The target is a pyridoxamine 5'-phosphate oxidase N-terminal domain-containing protein from Mycobacteriales.

Target sequence: MASLHDPQIRDFLSSGPKIGQLGYLGKDGRPLVVPIWFIVRGDALVVSTAADSAKAKALRRDPRVVLTADVDTIPYAYVQVQGVAEVETNPPQSKETFLEIARRYLSEQEAATFVEQYGSVDLALVTIRPTKIVPVFETG

Starting minibinder: MSEELRRFLEAVYKILKGSPEYLRVVRLLSEEELEDMLRRLKIYELMFGVSIYDEDEDYANNRKEIRSFLRNYLRLKYLSEDSEFYKEKIKKQ

Backbone model:
């Protein structure tokens, strides 16, 4: 079975500033999808969001999630990660994690400025534990 | 002014509807300053997975957060007593 221990999968999800398309279930079971920044950490994907956000509330209600990252130029590829979200409000590592995510997508200076402006927001750390991974690569 | 910037401005006016002090600042911003605000909001939106354009009731807390972000951005950048913008365009007798 595909896993985050597979180097090809791990390298794909970690390389470049790929935006994740995060799918989750809304209040009435509606499927919702938003673009969001993420990182790979250990055997999980991690995103950060505001502690009282609609997304954090939804994930506490129903933790089933999917995250897909892809490339939009030939050769096309994507990895879909289906999983269960664990939501922690303001854990000790939340600020460091928030900065680590920002540094994947922003220059050092931009990340520092962004954290300075909004790093004091109460954060929810969302850890996505995979239950199924579907990799699709064009080569080979 | 680009279509993206114009659409953004319309959304900002809607979300700051009850904040006339901040709307006054927005009306005085140059196109370059508005583009900076849009860029900073896009960063926030991607970090937190939210959108200024989502008006669904299920997302009311997201709108509250974006309003707070916009107010903080405007206050810190344009309403500081040390800023040239504040001195030139806001402060008066």
């Amino acid at each position: 079975m595909a896993s985050l221990h597979d180097p090809q999968i791990r390298d794909f999800l970690s390389s470049g500033p790929k935006i994740g398309q995060l799918g989750y279930l809304g209040k009435d079971g509606r499927p919702l999808v938003v673009p969001i920044w993420f990182i790979v950490r250990g055997d999980a994907l991690v995103v950060s969001t505001a502690a009282d956000s609609a997304k954090a509330k939804a994930l506490r209600r129903d933790p089933r999630v999917v995250l897909t990252a892809d490339v939009d130029t030939i050769p096309y590829a994507y990895v879909q990660v289906q999983g269960v979200a664990e939501v922690e409000t303001n854990p000790p590592q939340s600020k460091e994690t928030f900065l680590e995510i920002a540094r994947r997508y922003l220059s050092e200076q931009e990340a520092a400025t962004f954290v300075e402006q909004y790093g004091s927001v109460d954060l929810a750390l969302v850890t996505i534990r995979p239950t199924k991974i579907v990799p699709v690569f064009e080569t080979g | 002014m680009s279509e993206e910037l114009r659409r953004f401005l319309e959304a900002v006016y809607k979300i700051l509807k009850g904040s006339p002090e901040y709307l006054r600042v927005v009306r005085l911003l140059s196109e370059e300053e508005l583009e900076d605000m849009l860029r900073r909001l896009k960063i926030y939106e991607l970090m937190f997975g939210v959108s200024i354009y989502d008006e669904d009731e299920d997302y009311a807390n997201n709108r509250k957060e974006i309003r707070s972000f916009l107010r903080n951005y405007l206050r810190l950048k344009y309403l500081s007593e040390d800023s040239e913008f504040y001195k030139e365009k806001i402060k008066k007798q």

All structures and binding effects here are computed predictions; nothing has been measured.

## Mutant 1: F48S

What happens when serine replaces Phe48 in the binder's third helix?

Prediction: F48S is predicted to impair binding. Phe48 nestles against the target's Ser48, Thr49, Phe98 and Leu123, while its backbone hydrogen-bonds to Thr49 and Lys55. The mutant cannot be placed reliably, but serine is probably too small and polar to fill this pocket. Phe48 stays.

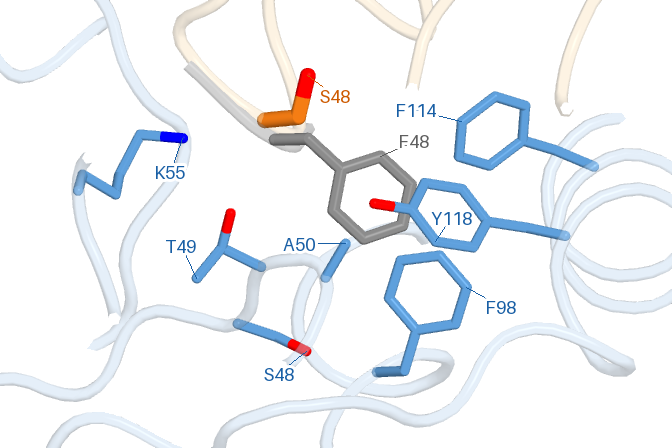
F48S, with the old side chain gray, the new one orange and target residues, including Thr49 and Phe98, blue. Each close-up shows one of several predicted models, with close polar atoms joined by dashes; the text counts only contacts that most of the models share.

## Mutant 2: G49L

How does leucine fare in place of Gly49, in the adjoining binder loop?

Prediction: With G49L, predicted binding is far weaker. The glycine backbone hydrogen-bonds to the target's Lys55. The mutant's position on the target is uncertain, but leucine may crowd the site or resist a backbone shape that glycine adopts easily. Gly49 is kept.

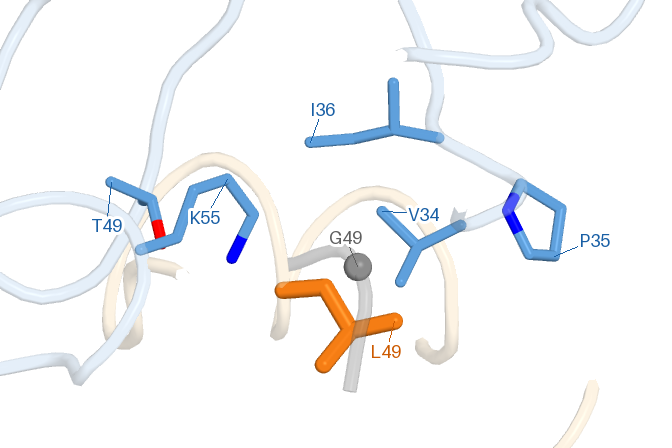
G49L laid onto the earlier design's pose, near the target's Val34, Pro35, Ile36 and Lys55.

## Mutant 3: I43A

What does trimming Ile43 to alanine do in the binder's third helix?

Prediction: I43A is predicted to improve binding. Isoleucine touches the target's Trp37, Leu106 and Phe114. Alanine gives up Leu106 but keeps the aromatic partners, and the binder's Tyr44 now reaches the target's Tyr118. The smaller side chain may let the helix settle more comfortably. This becomes the best design so far.

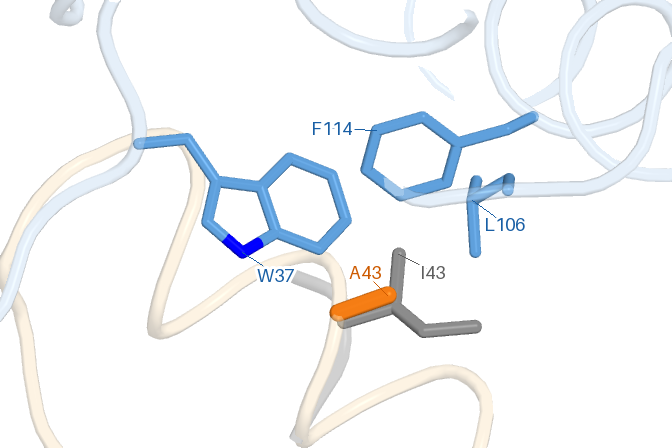
I43A beside the target's Trp37, Leu106 and Phe114.

## Mutant 4: M47Y+Y73S

What if the binder takes tyrosine at 47 in helix 3 and serine at 73 in helix 4?

Prediction: Predicted affinity decreases with M47Y+Y73S. Met47 sits among the target's Trp37, Phe98, Ile101, Ala102 and Phe114. Tyrosine keeps these neighbours, adds the target's Ser48 and hydrogen-bonds to the Phe98 backbone. Ser73 hydrogen-bonds to the target's Tyr118, where Tyr73 had no lasting contact, but the binder's Arg40 loses its hydrogen bond to the target's Gln117.

A rigid ring may suit the hydrophobic pocket less well than flexible methionine, though the mutations' effects cannot be separated. Neither is kept.

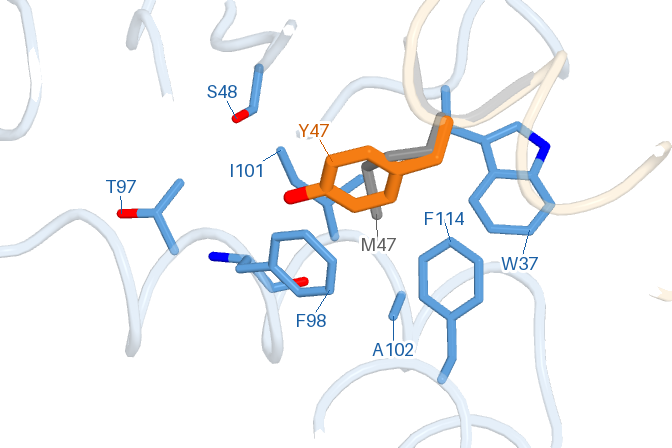
M47Y among the target's Trp37, Phe98, Ile101 and Phe114.

## Mutant 5: N61D

How does a negative charge at position 61, in the binder's fourth helix, affect things?

Prediction: N61D leaves predicted binding about the same. Asparagine's hydrogen bond to the backbone of the target's Asp52 gives way to a salt bridge with its Lys57, and the binder's Arg40 lets go of the target's Gln117. Gains and losses may cancel. Asn61 stays.

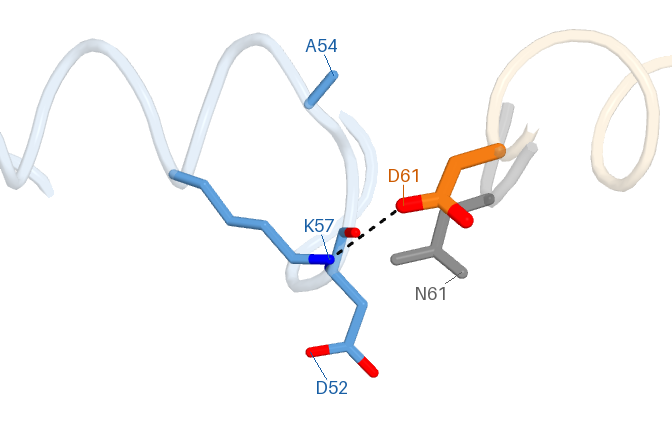
N61D near the target's Asp52, Ala54 and Lys57.

## Mutant 6: D58E

What comes of lengthening the binder's loop residue Asp58 to glutamate?

Prediction: The modelled interaction is essentially unchanged by D58E. Aspartate only grazes the target's Lys27, Arg30 and Ala54, whereas glutamate forms a salt bridge with Arg30. Such pairs can be worth little when water competes for the charges. Asp58 remains.

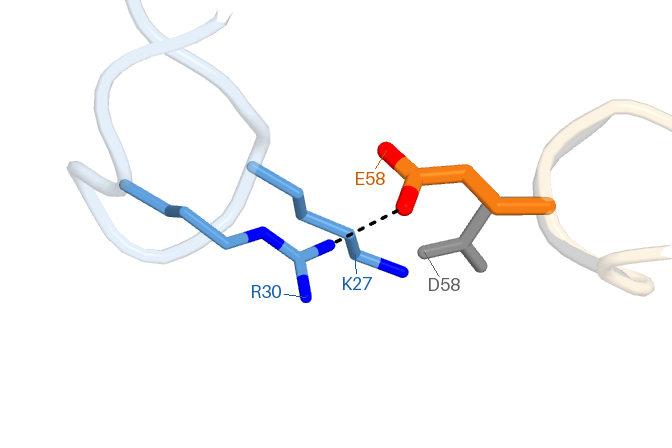
D58E with the target's Lys27 and Arg30.

## Mutant 7: R40W

What happens when tryptophan replaces Arg40 in the binder's third helix?

Prediction: With R40W, predicted affinity increases. Arginine hydrogen-bonds to the target's Gln117; tryptophan instead lies against Glu110, Thr113 and Phe114 on a target helix. Covering that surface with a broad ring is probably worth more than the polar link. R40W joins I43A in the best design so far.

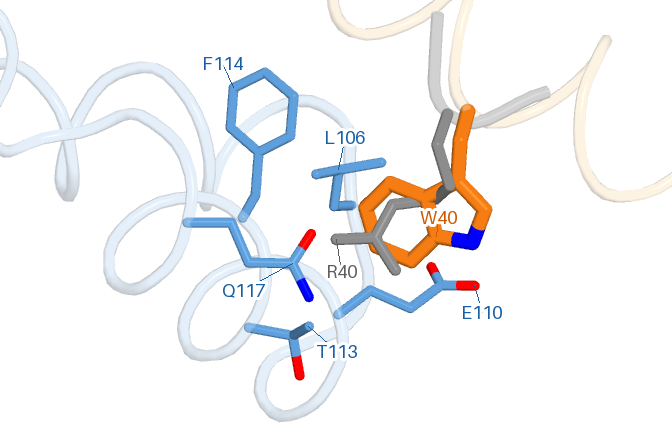
R40W alongside the target's Glu110, Thr113, Phe114 and Gln117.

## Mutant 8: N61D

How does aspartate at binder position 61 fare with Trp40 in place?

Prediction: N61D again makes no appreciable difference to predicted affinity. It trades the hydrogen bond to the target's Asp52 backbone for the Lys57 salt bridge, this time with no loss elsewhere. That suggests the interactions are of similar value. Asn61 is retained.

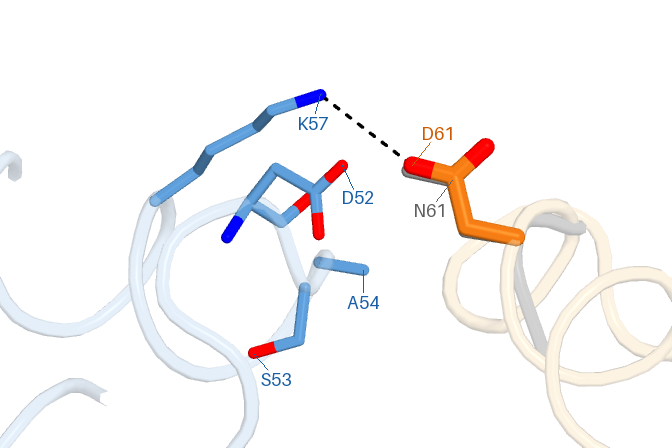
N61D beside the target's Asp52, Ser53, Ala54 and Lys57.

## Mutant 9: F48W

What does a larger aromatic ring do at binder position 48?

Prediction: The modelled interaction gets weaker with F48W. Both residues touch the target's Thr49, Ala50, Phe98, Val121 and Leu123, and their backbone hydrogen bonds match. The contacts do not explain the result, although tryptophan may be a strained fit. Phe48 stays.

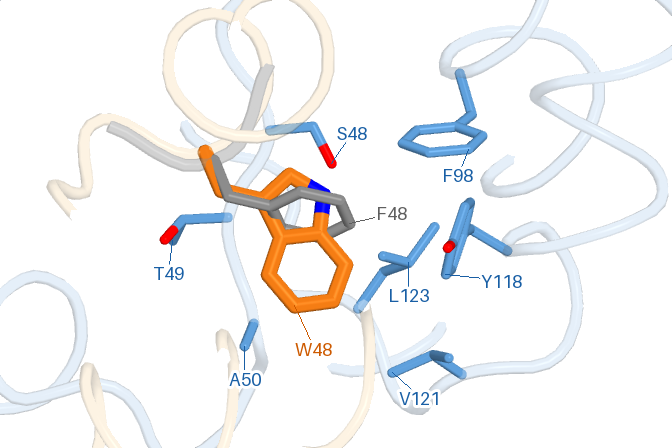
F48W among the target's Thr49, Ala50, Phe98, Val121 and Leu123.

## Mutant 10: M37L+E65N

What if the binder takes leucine at 37 in helix 3 and asparagine at 65 in helix 4?

Prediction: For M37L+E65N, predicted binding is stronger. Position 37 has no lasting target contact either way. Glu65 only brushes the target's Ala50 and Ser53, while Asn65 hydrogen-bonds to its Asp52. The binder's Asp58 gains a salt bridge to the target's Lys27 and no longer sits near its like-charged Asp28. The binder's Tyr59 and Asn61 also settle against the target's Ala54 and Asp52, respectively.

Removing a negative charge near Asp52 plausibly helps, but neither mutation is tested alone. Both are carried forward.

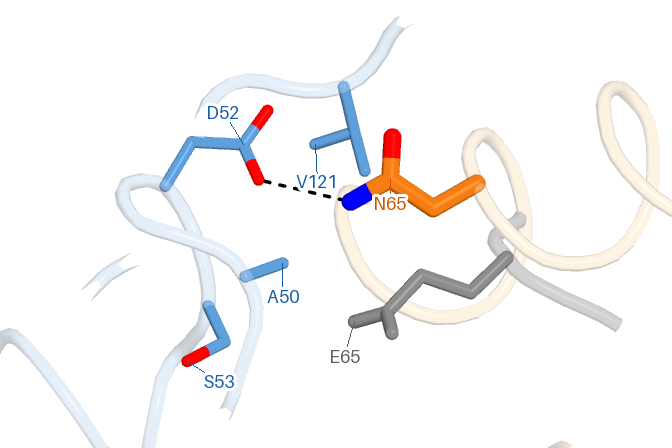
E65N near the target's Ala50, Asp52, Ser53 and Val121.

## Mutant 11: F69L+L76F

What happens when Phe69 and Leu76 swap side chains in the binder's fourth helix?

Prediction: F69L+L76F is predicted to impair binding. Phe69 rests against the target's Gln117 and Tyr118, but leucine keeps only Tyr118. Leu76 skims the target's Glu116 and Gln117, and phenylalanine skims just Gln117. The binder's Trp40 also loses the target's Glu110. Thinner packing along this target helix may be responsible, though neither mutation can be singled out. Both are dropped.

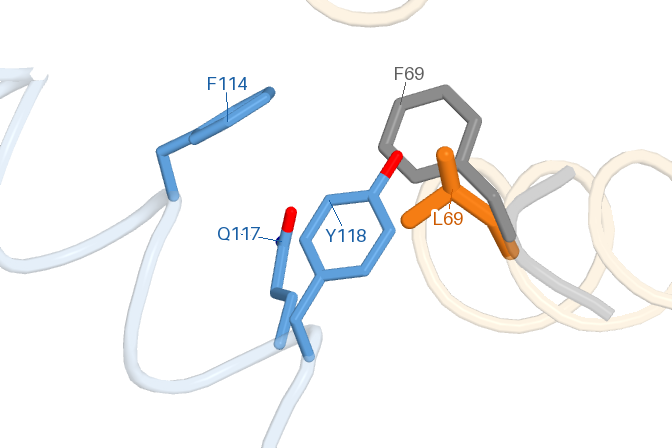
F69L with the target's Phe114, Gln117 and Tyr118.

## Mutant 12: D56A

How does the binder respond to alanine in place of its loop residue Asp56?

Prediction: Predicted affinity holds roughly steady with D56A. Aspartate has only a glancing contact with the target's Arg30, and alanine has no stable partner, so there is probably little to lose. Elsewhere, the binder's Phe69 gains the target's Phe114, while Phe48 loses the target's Val121. Asp56 is kept.

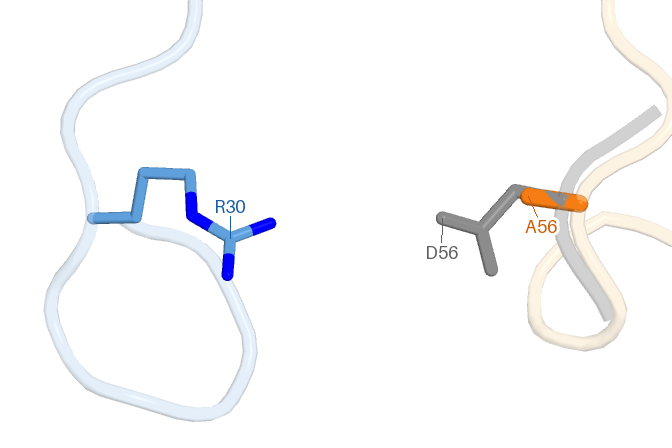
D56A near the target's Arg30.

## Mutant 13: F48R

What does a long, positively charged side chain do at binder position 48?

Prediction: With F48R, predicted binding is weaker. Arginine still touches the target's Thr49 and Ala50 and keeps the backbone hydrogen bond to Lys55. It loses the one to Thr49, along with phenylalanine's contacts with Phe98, Tyr118, Val121 and Leu123. This largely hydrophobic pocket probably accommodates a charge poorly. Phe48 remains.

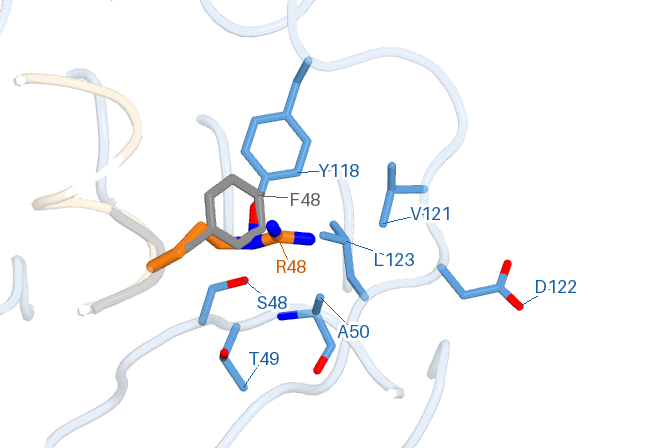
F48R beside the target's Thr49, Ala50, Tyr118, Val121 and Leu123.

## Mutant 14: N62M

What if methionine replaces Asn62 in the binder's fourth helix?

Prediction: N62M decreases predicted affinity. Asparagine lightly touches the target's Ser53 and Ala54, while methionine finds no steady partner. The binder's Asn72 gains a hydrogen bond to the target's Gln117, but Tyr44, Asp58 and Tyr59 lose their respective links to the target's Phe114, Lys27 and Ala54. A long nonpolar side chain at this polar spot may shift the binder. The mutation is dropped.

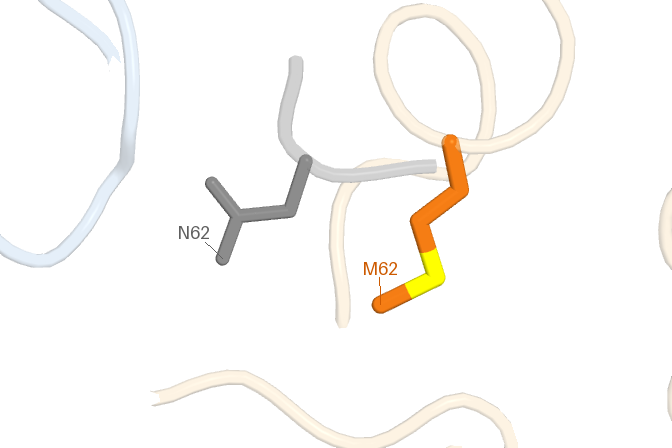
N62M, with the old binder laid onto the new pose and no target residue close enough to draw.

## Mutant 15: L46W

How does tryptophan fare in place of Leu46 in the binder's third helix?

Prediction: L46W weakens the modelled interaction. Either residue contacts the target's Ile19, Pro35 and Trp37 and makes a backbone-to-backbone hydrogen bond with Trp37. The binder's Phe48 loses the target's Val121, but that also happens with D56A at no evident cost, so the contacts offer no clear explanation. Leu46 stays.

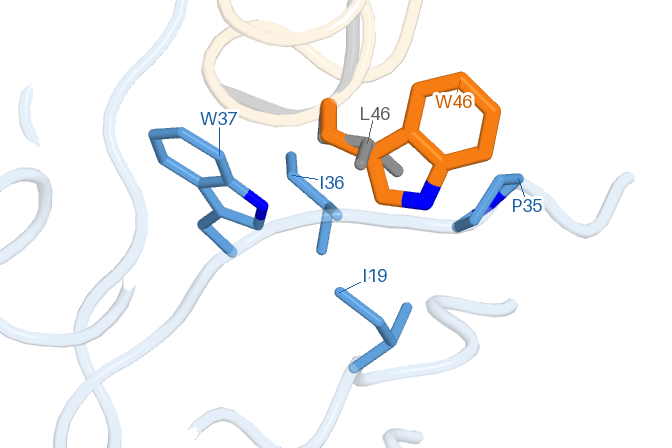
L46W against the target's Ile19, Pro35 and Trp37.

## Mutant 16: N62D

What if aspartate replaces the binder's Asn62?

Prediction: The modelled interaction gets stronger with N62D. Asparagine only grazes the target's Ser53 and Ala54, whereas aspartate sits against Ser53 and hydrogen-bonds to the Ala54 backbone. A short carboxylate probably accepts that bond better than an amide or methionine does. The binder's Phe69 and Phe48 change contacts as they do with D56A, which suggests the benefit is local. N62D enters the best design so far.

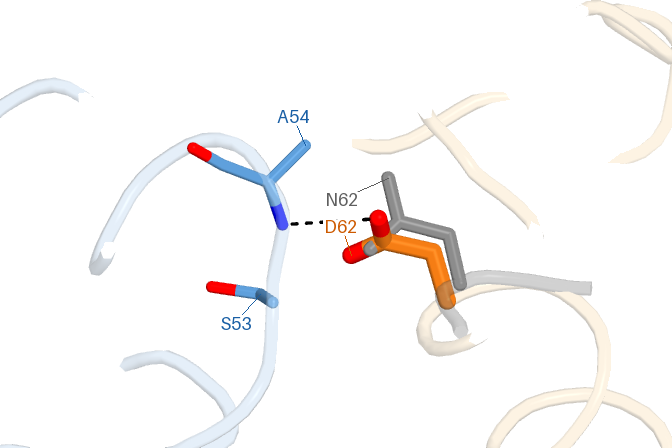
N62D with the target's Ser53 and Ala54.

## Mutant 17: N72R

What does arginine do in place of Asn72 in the binder's fourth helix?

Prediction: Predicted binding is much the same with N72R. Both residues lean on the target's Gln117, and the hydrogen bond simply moves from the backbone of Gln117 to that of Glu116, apparently an even exchange. Asn72 is retained.

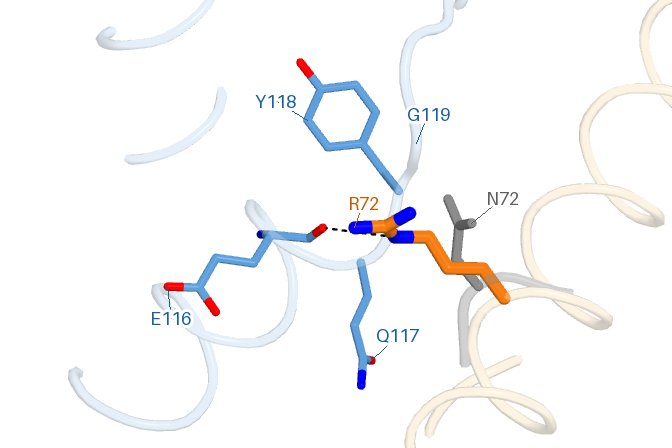
N72R near the target's Glu116, Gln117 and Tyr118.

## Mutant 18: N65F

How does an aromatic ring fare at binder position 65?

Prediction: N65F is predicted to impair binding. Phenylalanine keeps asparagine's contact with the target's Val121 and adds Ala50, but its ring cannot make the hydrogen bond to Asp52. The binder's Lys64 also loses its salt bridge to Asp52, and Phe69 parts from the target's Phe114 and Gln117. The added nonpolar contact seems insufficient compensation. Asn65 stays.

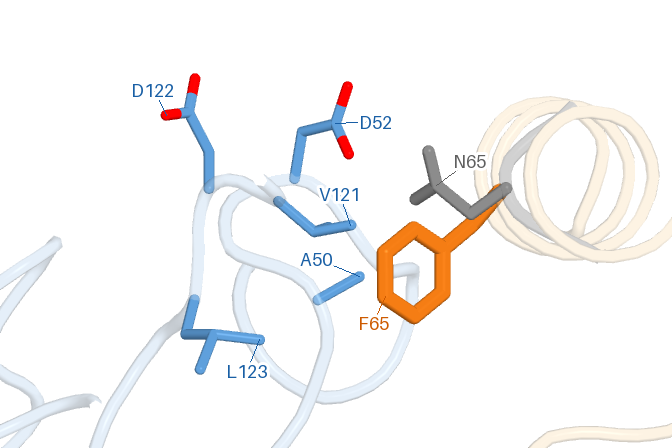
N65F among the target's Ala50, Asp52 and Val121.

## Mutant 19: N65Q

What happens when the binder's Asn65 is lengthened to glutamine?

Prediction: With N65Q, predicted affinity decreases. Glutamine touches the target's Ala50 instead of Asp52 and Val121. The binder's Lys64 again loses its salt bridge, and its Ala43 and Phe69 lose the target's Phe114. Since both side chains end in an amide, length appears to matter as well as chemistry. Asn65 is kept.

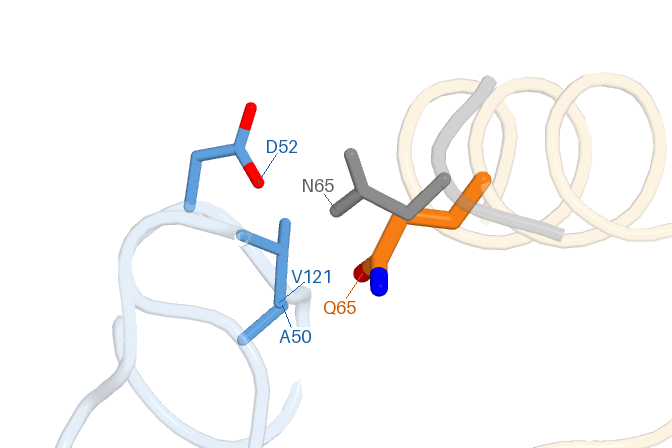
N65Q beside the target's Ala50, Asp52 and Val121.

## What this target wants from a binder

The best design overall carries M37L+R40W+I43A+N62D+E65N, and its predicted binding is far stronger than the starting design's, with a confidently modelled interface.

Final sequence: MSEELRRFLEAVYKILKGSPEYLRVVRLLSEEELEDLLRWLKAYELMFGVSIYDEDEDYANDRKNIRSFLRNYLRLKYLSEDSEFYKEKIKKQ

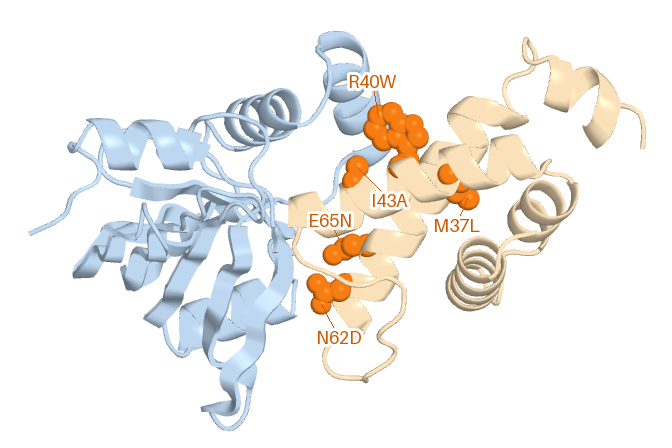
The final complex, with the target pale blue, the binder pale orange and side chains that differ from the start as orange spheres.

The predictions favor a closely fitted hydrophobic face on the binder's third helix, covering the target's Trp37, Phe98 and Phe114. That means a broad ring at Trp40, a small side chain at Ala43, and Leu46, Met47 and Phe48 alongside, followed by Gly49 in the loop. The binder's aromatic Tyr44 and Phe69 extend this cover to the target's Tyr118. Changes to Met47 and Phe69 come only in paired mutations, so those preferences are less certain.

Near the target's Asp52, Ser53 and Ala54, the predictions favor short hydrogen-bonding side chains: aspartate at binder position 62 and asparagine at 65. New salt bridges from mutations at 58 or 61 bring no clear predicted gain, and positions 56 and 72 tolerate the changes tried.

The binder changes to avoid, on these predictions, are tryptophan at 46, a small, charged or oversized residue at 48, longer side chains at 62 or 65, and above all a bulky residue such as leucine at 49.